Reviewing a minibinder against archaeal ribonuclease P protein component 4

The target is ribonuclease P protein component 4 from Archaea, or possibly one domain of it: MSKRAGRRTQGHEKLARERIERLFTLAEESSKNNNPEESKRLVELARLIGKRYNQRLSKSQRIKICRKCNSFLNSGNSRNRLSPKGWKVVTCLDCGSIIRHRIQKREE

The starting minibinder: MSSKEKYKKLKRALKKLAKRSGRKNSSAVSSIIKGLKKAAKKGDDKALDLAEEILKFAKKSPRYLSVYFDDIIIIVQ

Modelled complex:
């Protein structure tokens, strides 16, 4: 096709996934550049798009953000620890939320 | 609300934001209006609803206005 076919205007799920990925890239850059308010809005928009188009964030995306305050996590606003049992503990320094990523049951 | 009514609401909101931000005559705004009209003629309510949500964030985050406008352009194409 020399141009986009009109009947495919309903491909919102693919556009949503592409949009979420772009927004995560921009949120990371904004967070690194000390613009946390704008970074949070970009994360918030990415989550809204995902909910509207039923596109769940990937695990790699979910571990990058604080679900409580929408911060994009980096070395300056989070603390990451690996427990002896191989589970990951992430502390958001912006709001104090503790996020545990493990395959096994939670001990808390 | 019909797709035509959603288009009119979105066009008004976009023009108000564009005027407030000094972008009333920008090519991005023209492209968004054309895309919103096309989406409304097709009855593409998902695109119109998402464009509305993006405009809400654009109002709150003028620093990233061009990013949000580009997103609307992509969504309504």
């Amino acid at each position: 096709m020399s141009k986009r076919a009109g009947r495919r205007t309903q491909g919102h799920e693919k556009l949503a996934r592409e949009r979420i990925e772009r927004l995560f890239t921009l949120a990371e850059e904004s967070s690194k550049n000390n613009n946390p308010e704008e970074s949070k809005r970009l994360v918030e928009l990415a989550r809204l798009i995902g909910k509207r188009y039923n596109q769940r964030l990937s695990k790699s995306q979910r571990i990058k953000i604080c679900r409580k305050c929408n911060s994009f996590l980096n070395s300056g606003n989070s603390r990451n620890r690996l427990s002896p049992k191989g589970w990951k503990v992430v502390t958001c320094l912006d709001c104090g939320s503790i996020i545990r990523h493990r395959i096994q049951k939670r001990e808390e | 609300m019909s797709s035509k009514e959603k288009y009119k609401k979105l066009k008004r909101a976009l023009k108000k934001l564009a005027k407030r931000s000094g972008r009333k005559n920008s090519s991005a705004v023209s492209s968004i209006i054309k895309g919103l009209k096309k989406a409304a003629k097709k009855g593409d309510d998902k695109a119109l609803d998402l464009a509305e949500e993006i405009l809400k964030f654009a109002k709150k985050s003028p620093r990233y206005l061009s990013v949000y406008f580009d997103d609307i352009i992509i969504i309504v194409q």

Every structure here, and every gain, loss or neutral effect, is a computational estimate rather than a measurement.

Round 1 is Lys60→Ala + Asp71→Asn. Binder Lys60 lies against the similarly charged target Arg41, while Asp71 forms a salt bridge with target Arg19. As far as predicted binding goes, the pair is beneficial, and it becomes the incumbent, the design that further changes build on. Ala60 only grazes Arg41, and Asn71 rests on target Leu45 and Ile49. Less repulsion or better packing could be responsible.

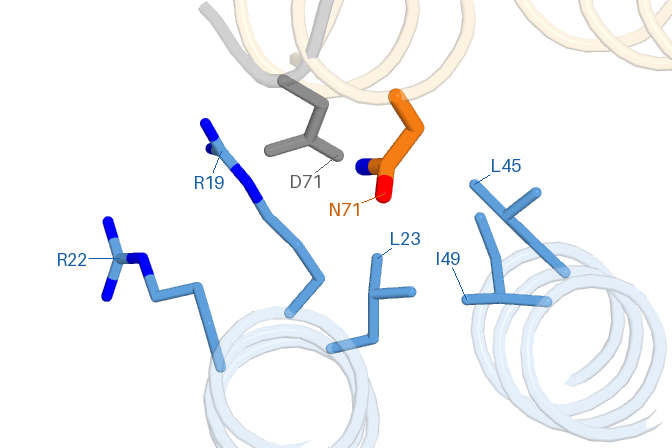
Asp71→Asn near target Arg19, Leu45 and Ile49, with the old side chain gray, the new one orange and target residues blue. These views use one predicted model apiece and draw its polar contacts as dashes; the description keeps to bonds found in a majority of the models.

Round 2 is Arg63→Tyr + Ile75→Val. Arg63 brushes target Asn35 and Glu38, and Ile75 leans on target Arg52. The affinity prediction improves over the incumbent, so both changes stay. Tyr63 has no lasting contact, and Val75 merely skims target Ile49, Arg52 and Tyr53, which leaves the gain unexplained.

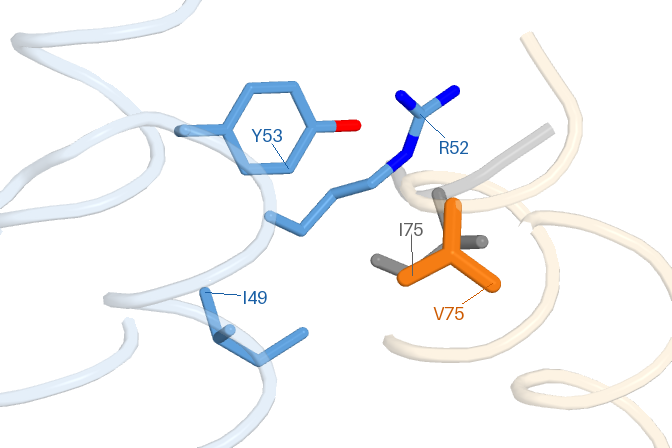
Ile75→Val beside target Ile49, Arg52 and Tyr53.

Round 3 is Asn71→Gln, in binder helix 4, where the asparagine meets target Leu45 and Ile49. In this variant, modelled recognition of the target is far poorer, and Asn71 stays. No reliable bound arrangement emerges. Glutamine keeps the amide but adds a methylene, suggesting that reach matters here.

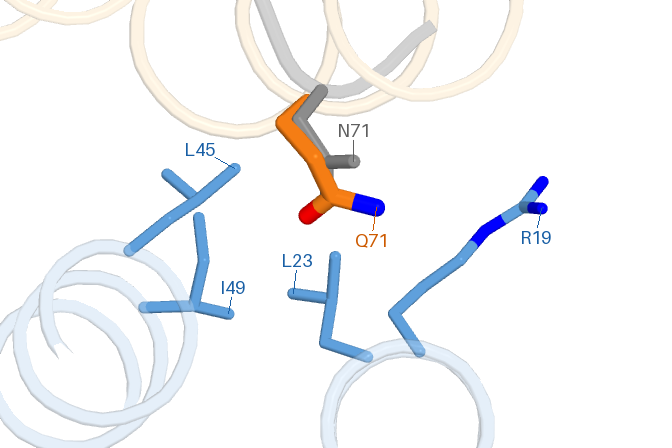
Asn71→Gln among target Arg19, Leu23, Leu45 and Ile49.

Round 4 is Leu50→Val + Tyr68→Glu. Leu50 contacts target Leu48 and Arg52; Tyr68 covers target Leu42 and Leu45 and hydrogen-bonds to Glu38. Swap these in and the design is predicted to be a much weaker binder, so both are dropped. The variant cannot be placed with confidence. A carboxylate near Glu38 and two leucines is a plausible cause, though shortening Leu50 may contribute.

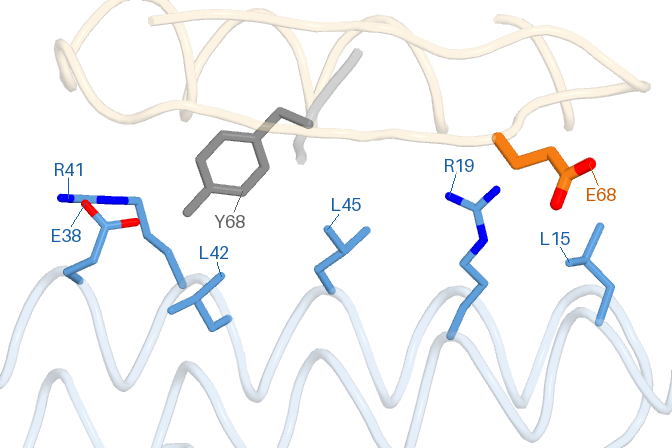
Tyr68→Glu, overlaid on the earlier design's pose, near target Glu38, Leu42 and Leu45.

Round 5 is Phe57→Leu, in binder helix 3, where the ring lies across target Arg41, Glu44 and Leu45. On the target, this computes as a large improvement, and Leu57 is adopted. It touches the same three residues, while the binder's Ala60 backbone gains a hydrogen bond to Arg41 and Ser61 settles against that arginine. Tyr68 loses target Leu42. The smaller hydrophobic side chain may let the helix end seat more closely.

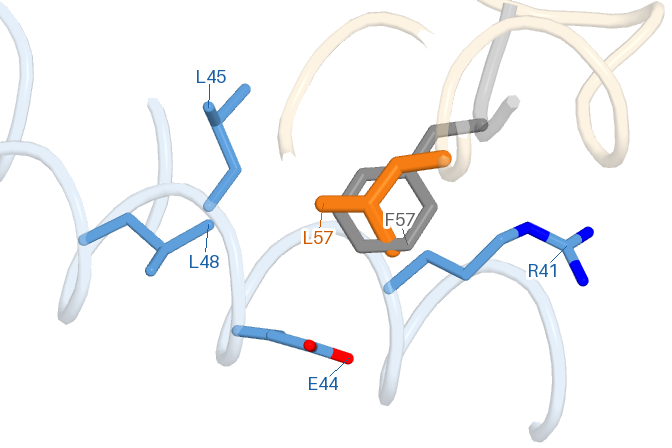
Phe57→Leu facing target Arg41, Glu44, Leu45 and Leu48.

Round 6 is Asn71→Gln + Ile74→Arg. Asn71 sits on target Leu45 and Ile49; Ile74 touches target Leu15, Arg19 and Tyr53, with a backbone hydrogen bond to the last. For expected binding, the pair is detrimental, and it is discarded. Gln71 keeps only Leu45, Arg74 keeps only the like-charged Arg19, and binder Glu53 leaves target Leu48. Lost packing and repulsion are plausible costs, but Gln71 scores poorly alone, so Arg74's share is unclear.

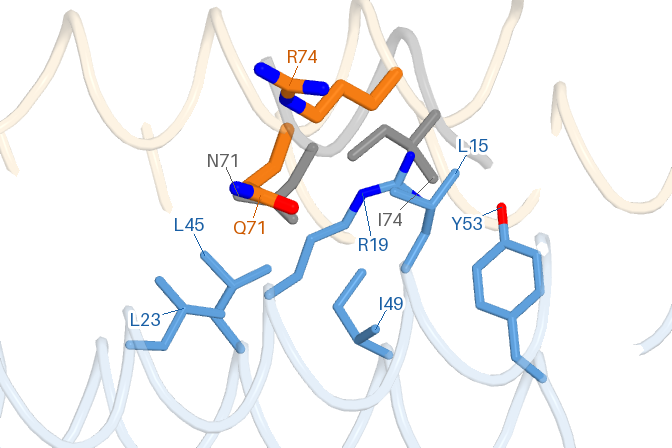
Asn71→Gln + Ile74→Arg with target Leu15, Arg19, Leu45, Ile49 and Tyr53.

Round 7 is Lys42→Tyr + Leu57→Arg. Binder Lys42 has no stable target partner, whereas Leu57 meets target Arg41, Glu44 and Leu45. Computed affinity declines sharply from the incumbent, which stands. Tyr42 grazes target Arg4, and Arg57 trades its packing for a salt bridge with Glu44. That bridge probably cannot repay the lost hydrophobic contact, although neither change is tested alone.

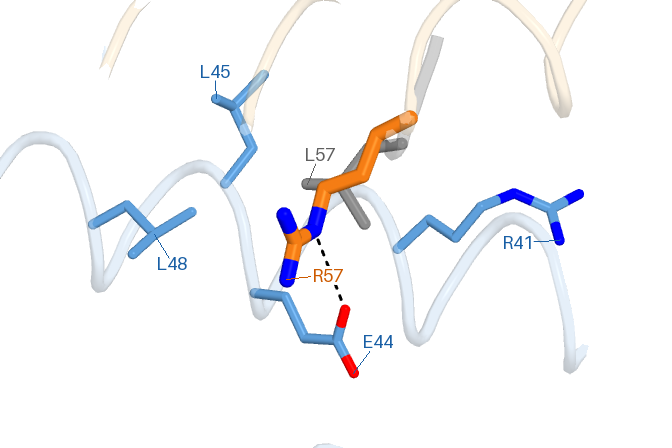
Leu57→Arg facing target Arg41, Glu44, Leu45 and Leu48.

Round 8 is Ala60→Ser + Asp70→Lys. Ala60 holds target Arg41 through packing and a backbone hydrogen bond, and Asp70 lightly touches target Arg19. In this variant, predicted recognition is poorer, and neither change is kept. Ser60 preserves the alanine's contacts, while Lys70 finds no steady partner. A positive charge near Arg19 seems the likelier liability.

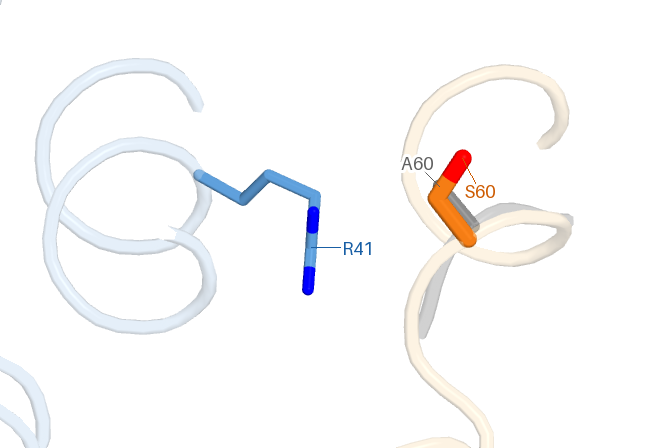
Ala60→Ser next to target Arg41.

Round 9 is Tyr64→Trp + Asn71→Leu. Tyr64, in a binder loop, rests on target Leu26 and Glu38 and hydrogen-bonds to Ser30; Asn71 contacts target Leu45 and Ile49. With these swapped in, the design ends up a far weaker binder in the model and is set aside. There is no dependable pose to inspect. Both changes add bulk and remove a polar group, and either might disturb the fit.

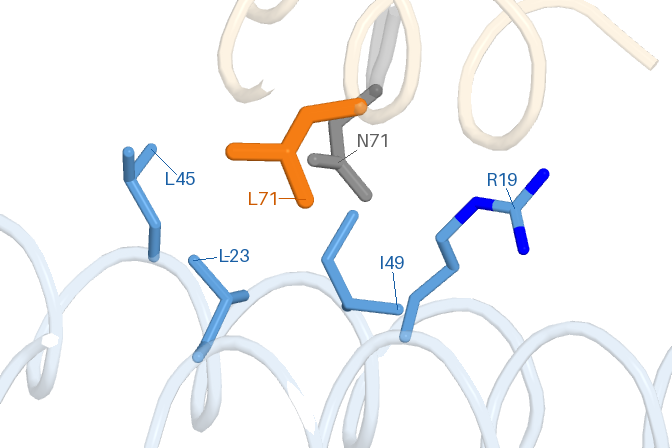
Asn71→Leu among target Arg19, Leu23, Leu45 and Ile49.

Round 10 is Asp44→Val + Ser61→Asp, both in binder loops. Asp44 just reaches target Arg52, and Ser61 hydrogen-bonds to target Glu38 while touching Arg41. The prediction on the target is a severe impairment, so the incumbent remains. The bound position is uncertain. Repulsion between Asp61 and Glu38 is a reasonable guess, without clearing Val44.

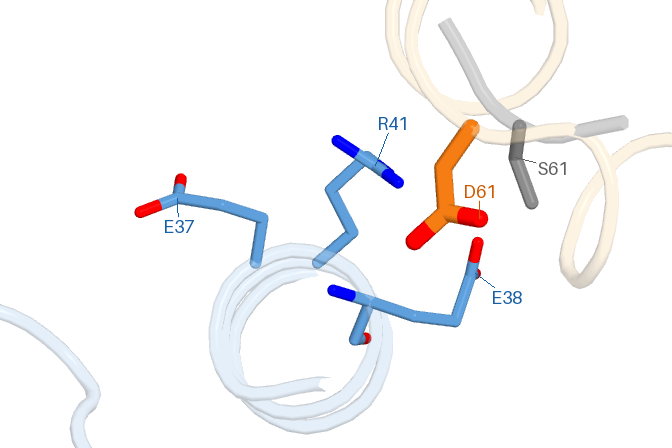
Ser61→Asp, overlaid on the earlier design's pose, near target Glu37, Glu38 and Arg41.

Round 11 is Ser61→Arg + Tyr68→Glu. Both original residues hydrogen-bond to target Glu38, with Ser61 also against target Arg41 and Tyr68 against target Leu45. As far as modelled binding goes, the pair is highly detrimental and is rejected. No trustworthy complex results. Both Glu68 variants thus fare badly, but each carries a second change, and here Arg61 could crowd or repel Arg41.

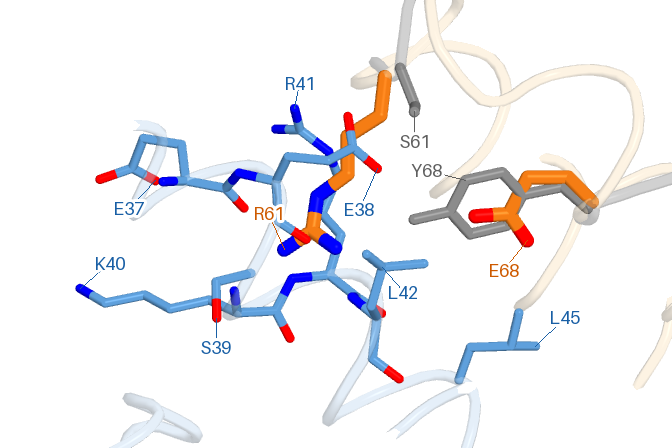
Ser61→Arg + Tyr68→Glu, overlaid on the earlier design's pose, near target Glu38, Arg41, Leu42 and Leu45.

Round 12 is Tyr64→Phe + Asn71→Ile. Tyr64 engages target Leu26, Ser30 and Glu38, and Asn71 target Leu45 and Ile49. Predicted affinity falls far below the incumbent's, and the pair is dropped. Phe64 adds target Leu42 but loses the Ser30 hydrogen bond, Ile71 adds packing against target Arg19, and Ser61 slips off target Arg41. Extra packing apparently cannot replace the hydroxyl, the small amide, or both.

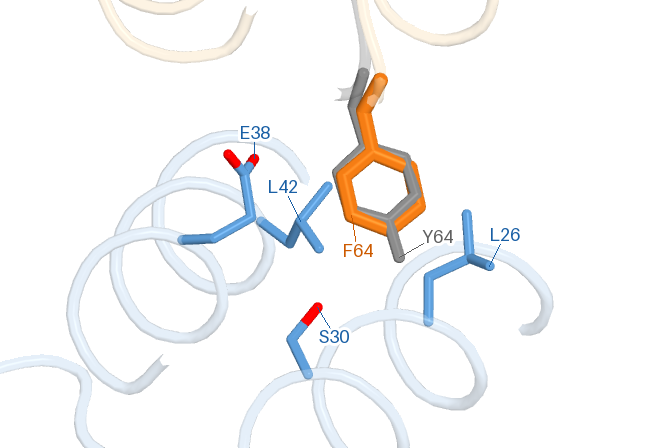
Tyr64→Phe with target Leu26, Ser30, Glu38 and Leu42.

Round 13 is Ile74→Phe, in binder helix 4, where the isoleucine meets target Leu15, Arg19 and Tyr53. In this variant, computed recognition is better, making it the incumbent. The ring keeps those partners and reaches target His12 and Ala16, though the backbone hydrogen bond to Tyr53 disappears. Asn71 gains a hydrogen bond to Arg19, Val75 meets Tyr53, and Tyr68 regains target Leu42. The larger ring likely covers this patch more fully.

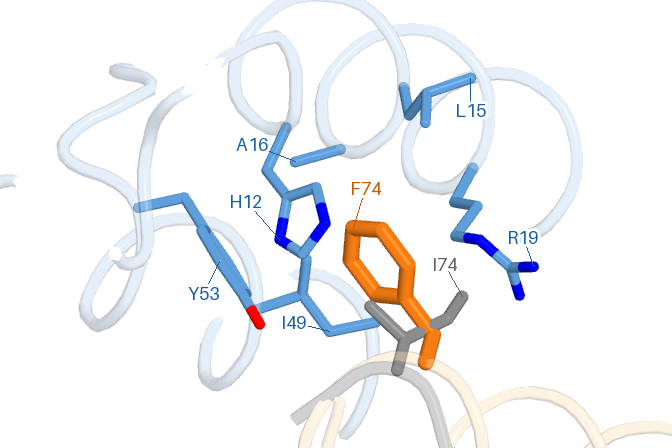
Ile74→Phe among target His12, Leu15, Ala16, Arg19 and Tyr53.

Round 14 is Ile54→Phe, in binder helix 3, where the isoleucine touches target Leu45. Swap it in and the expected result is a much weaker binder, so Ile54 stays. Phe54 reaches target Leu23 and Ile49 as well as Leu45. These added contacts do not explain the loss; perhaps the ring is too bulky for the helices to sit comfortably together.

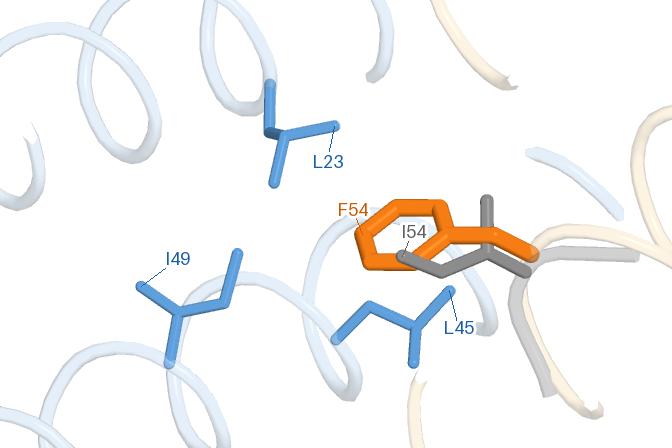
Ile54→Phe, with the old binder overlaid on the new pose, near target Leu23, Leu45 and Ile49.

Round 15 is Asn25→Phe + Leu50→Asp. Binder Asn25 makes no persistent target contact, and Leu50 lies on target Leu48 and Arg52. On the target, the pair is a predicted wash and is not carried forward. Phe25 remains unengaged, while Asp50 keeps Leu48 and forms a salt bridge with Arg52. Charge pairing may offset the reduced hydrophobic surface.

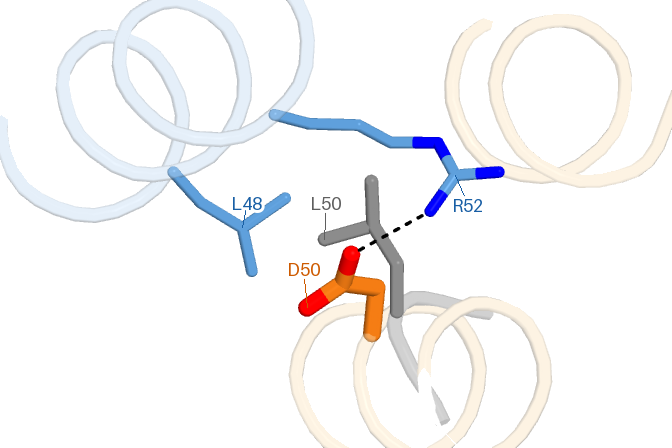
Leu50→Asp beside target Leu48 and Arg52.

Round 16 is Lys42→Thr, at a position in binder helix 2 without a steady target partner. For predicted binding, the change is neutral, and Lys42 stays. Thr42 is equally unengaged, which probably explains the result, although Phe74 loses its contact with target His12.

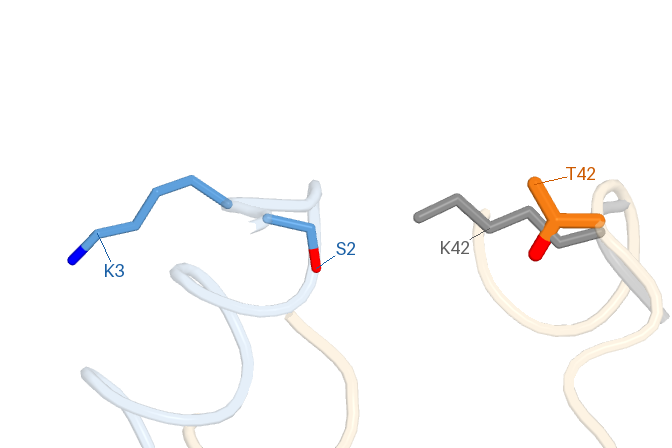
Lys42→Thr with target Ser2 and Lys3.

Round 17 is Ala60→Tyr, where the alanine touches target Arg41 and hydrogen-bonds to it through the backbone. Modelled affinity shows no real departure from the incumbent, which is retained. Tyr60 makes both of the same contacts, suggesting that the ring adds little to an interaction that relies on the backbone.

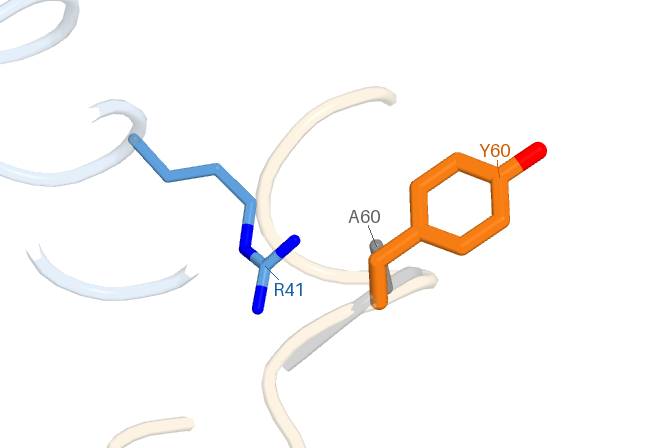
Ala60→Tyr next to target Arg41.

The best design comes from round 13 and carries Phe57→Leu + Lys60→Ala + Arg63→Tyr + Asp71→Asn + Ile74→Phe + Ile75→Val. Its interface is modelled with confidence, and it is predicted to bind far better than the start: MSSKEKYKKLKRALKKLAKRSGRKNSSAVSSIIKGLKKAAKKGDDKALDLAEEILKLAKASPYYLSVYFDNIIFVVQ

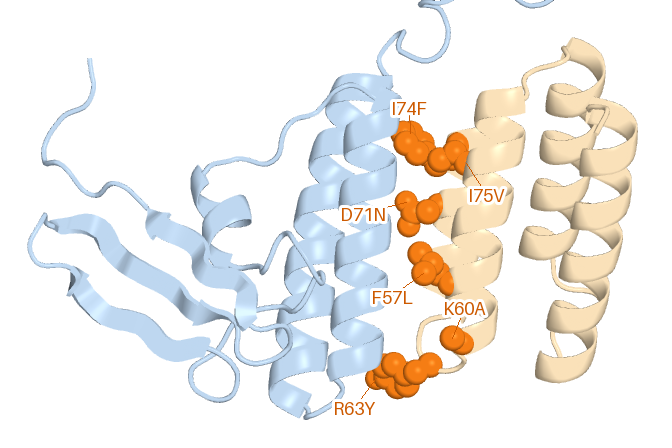
The whole final complex, with the target pale blue, the binder pale orange and side chains that differ from the start as orange spheres.

The predictions favor a binder that covers the target's helical face around Leu45 with carefully sized hydrophobic side chains. On binder helix 3, that means Ile54 and Leu57 rather than phenylalanine at either position. On helix 4, phenylalanine is preferred at 74, where it spans target His12, Leu15, Ala16, Arg19 and Tyr53. Binder position 71 does best with asparagine, which touches target Leu45 and Ile49 while hydrogen-bonding to Arg19; even glutamine is disfavored.

Less certainly, because the evidence comes from paired changes, the predictions favor keeping the binder's hydroxyl groups: Tyr64 toward target Ser30, and Ser61 and Tyr68 toward target Glu38. They argue against charges at binder positions 61 and 68, arginine at 57, and positive side chains facing target Arg19 or Arg41. There appears to be more freedom at binder positions 25 and 42, while 50 tolerates aspartate and 60 accepts either alanine or tyrosine.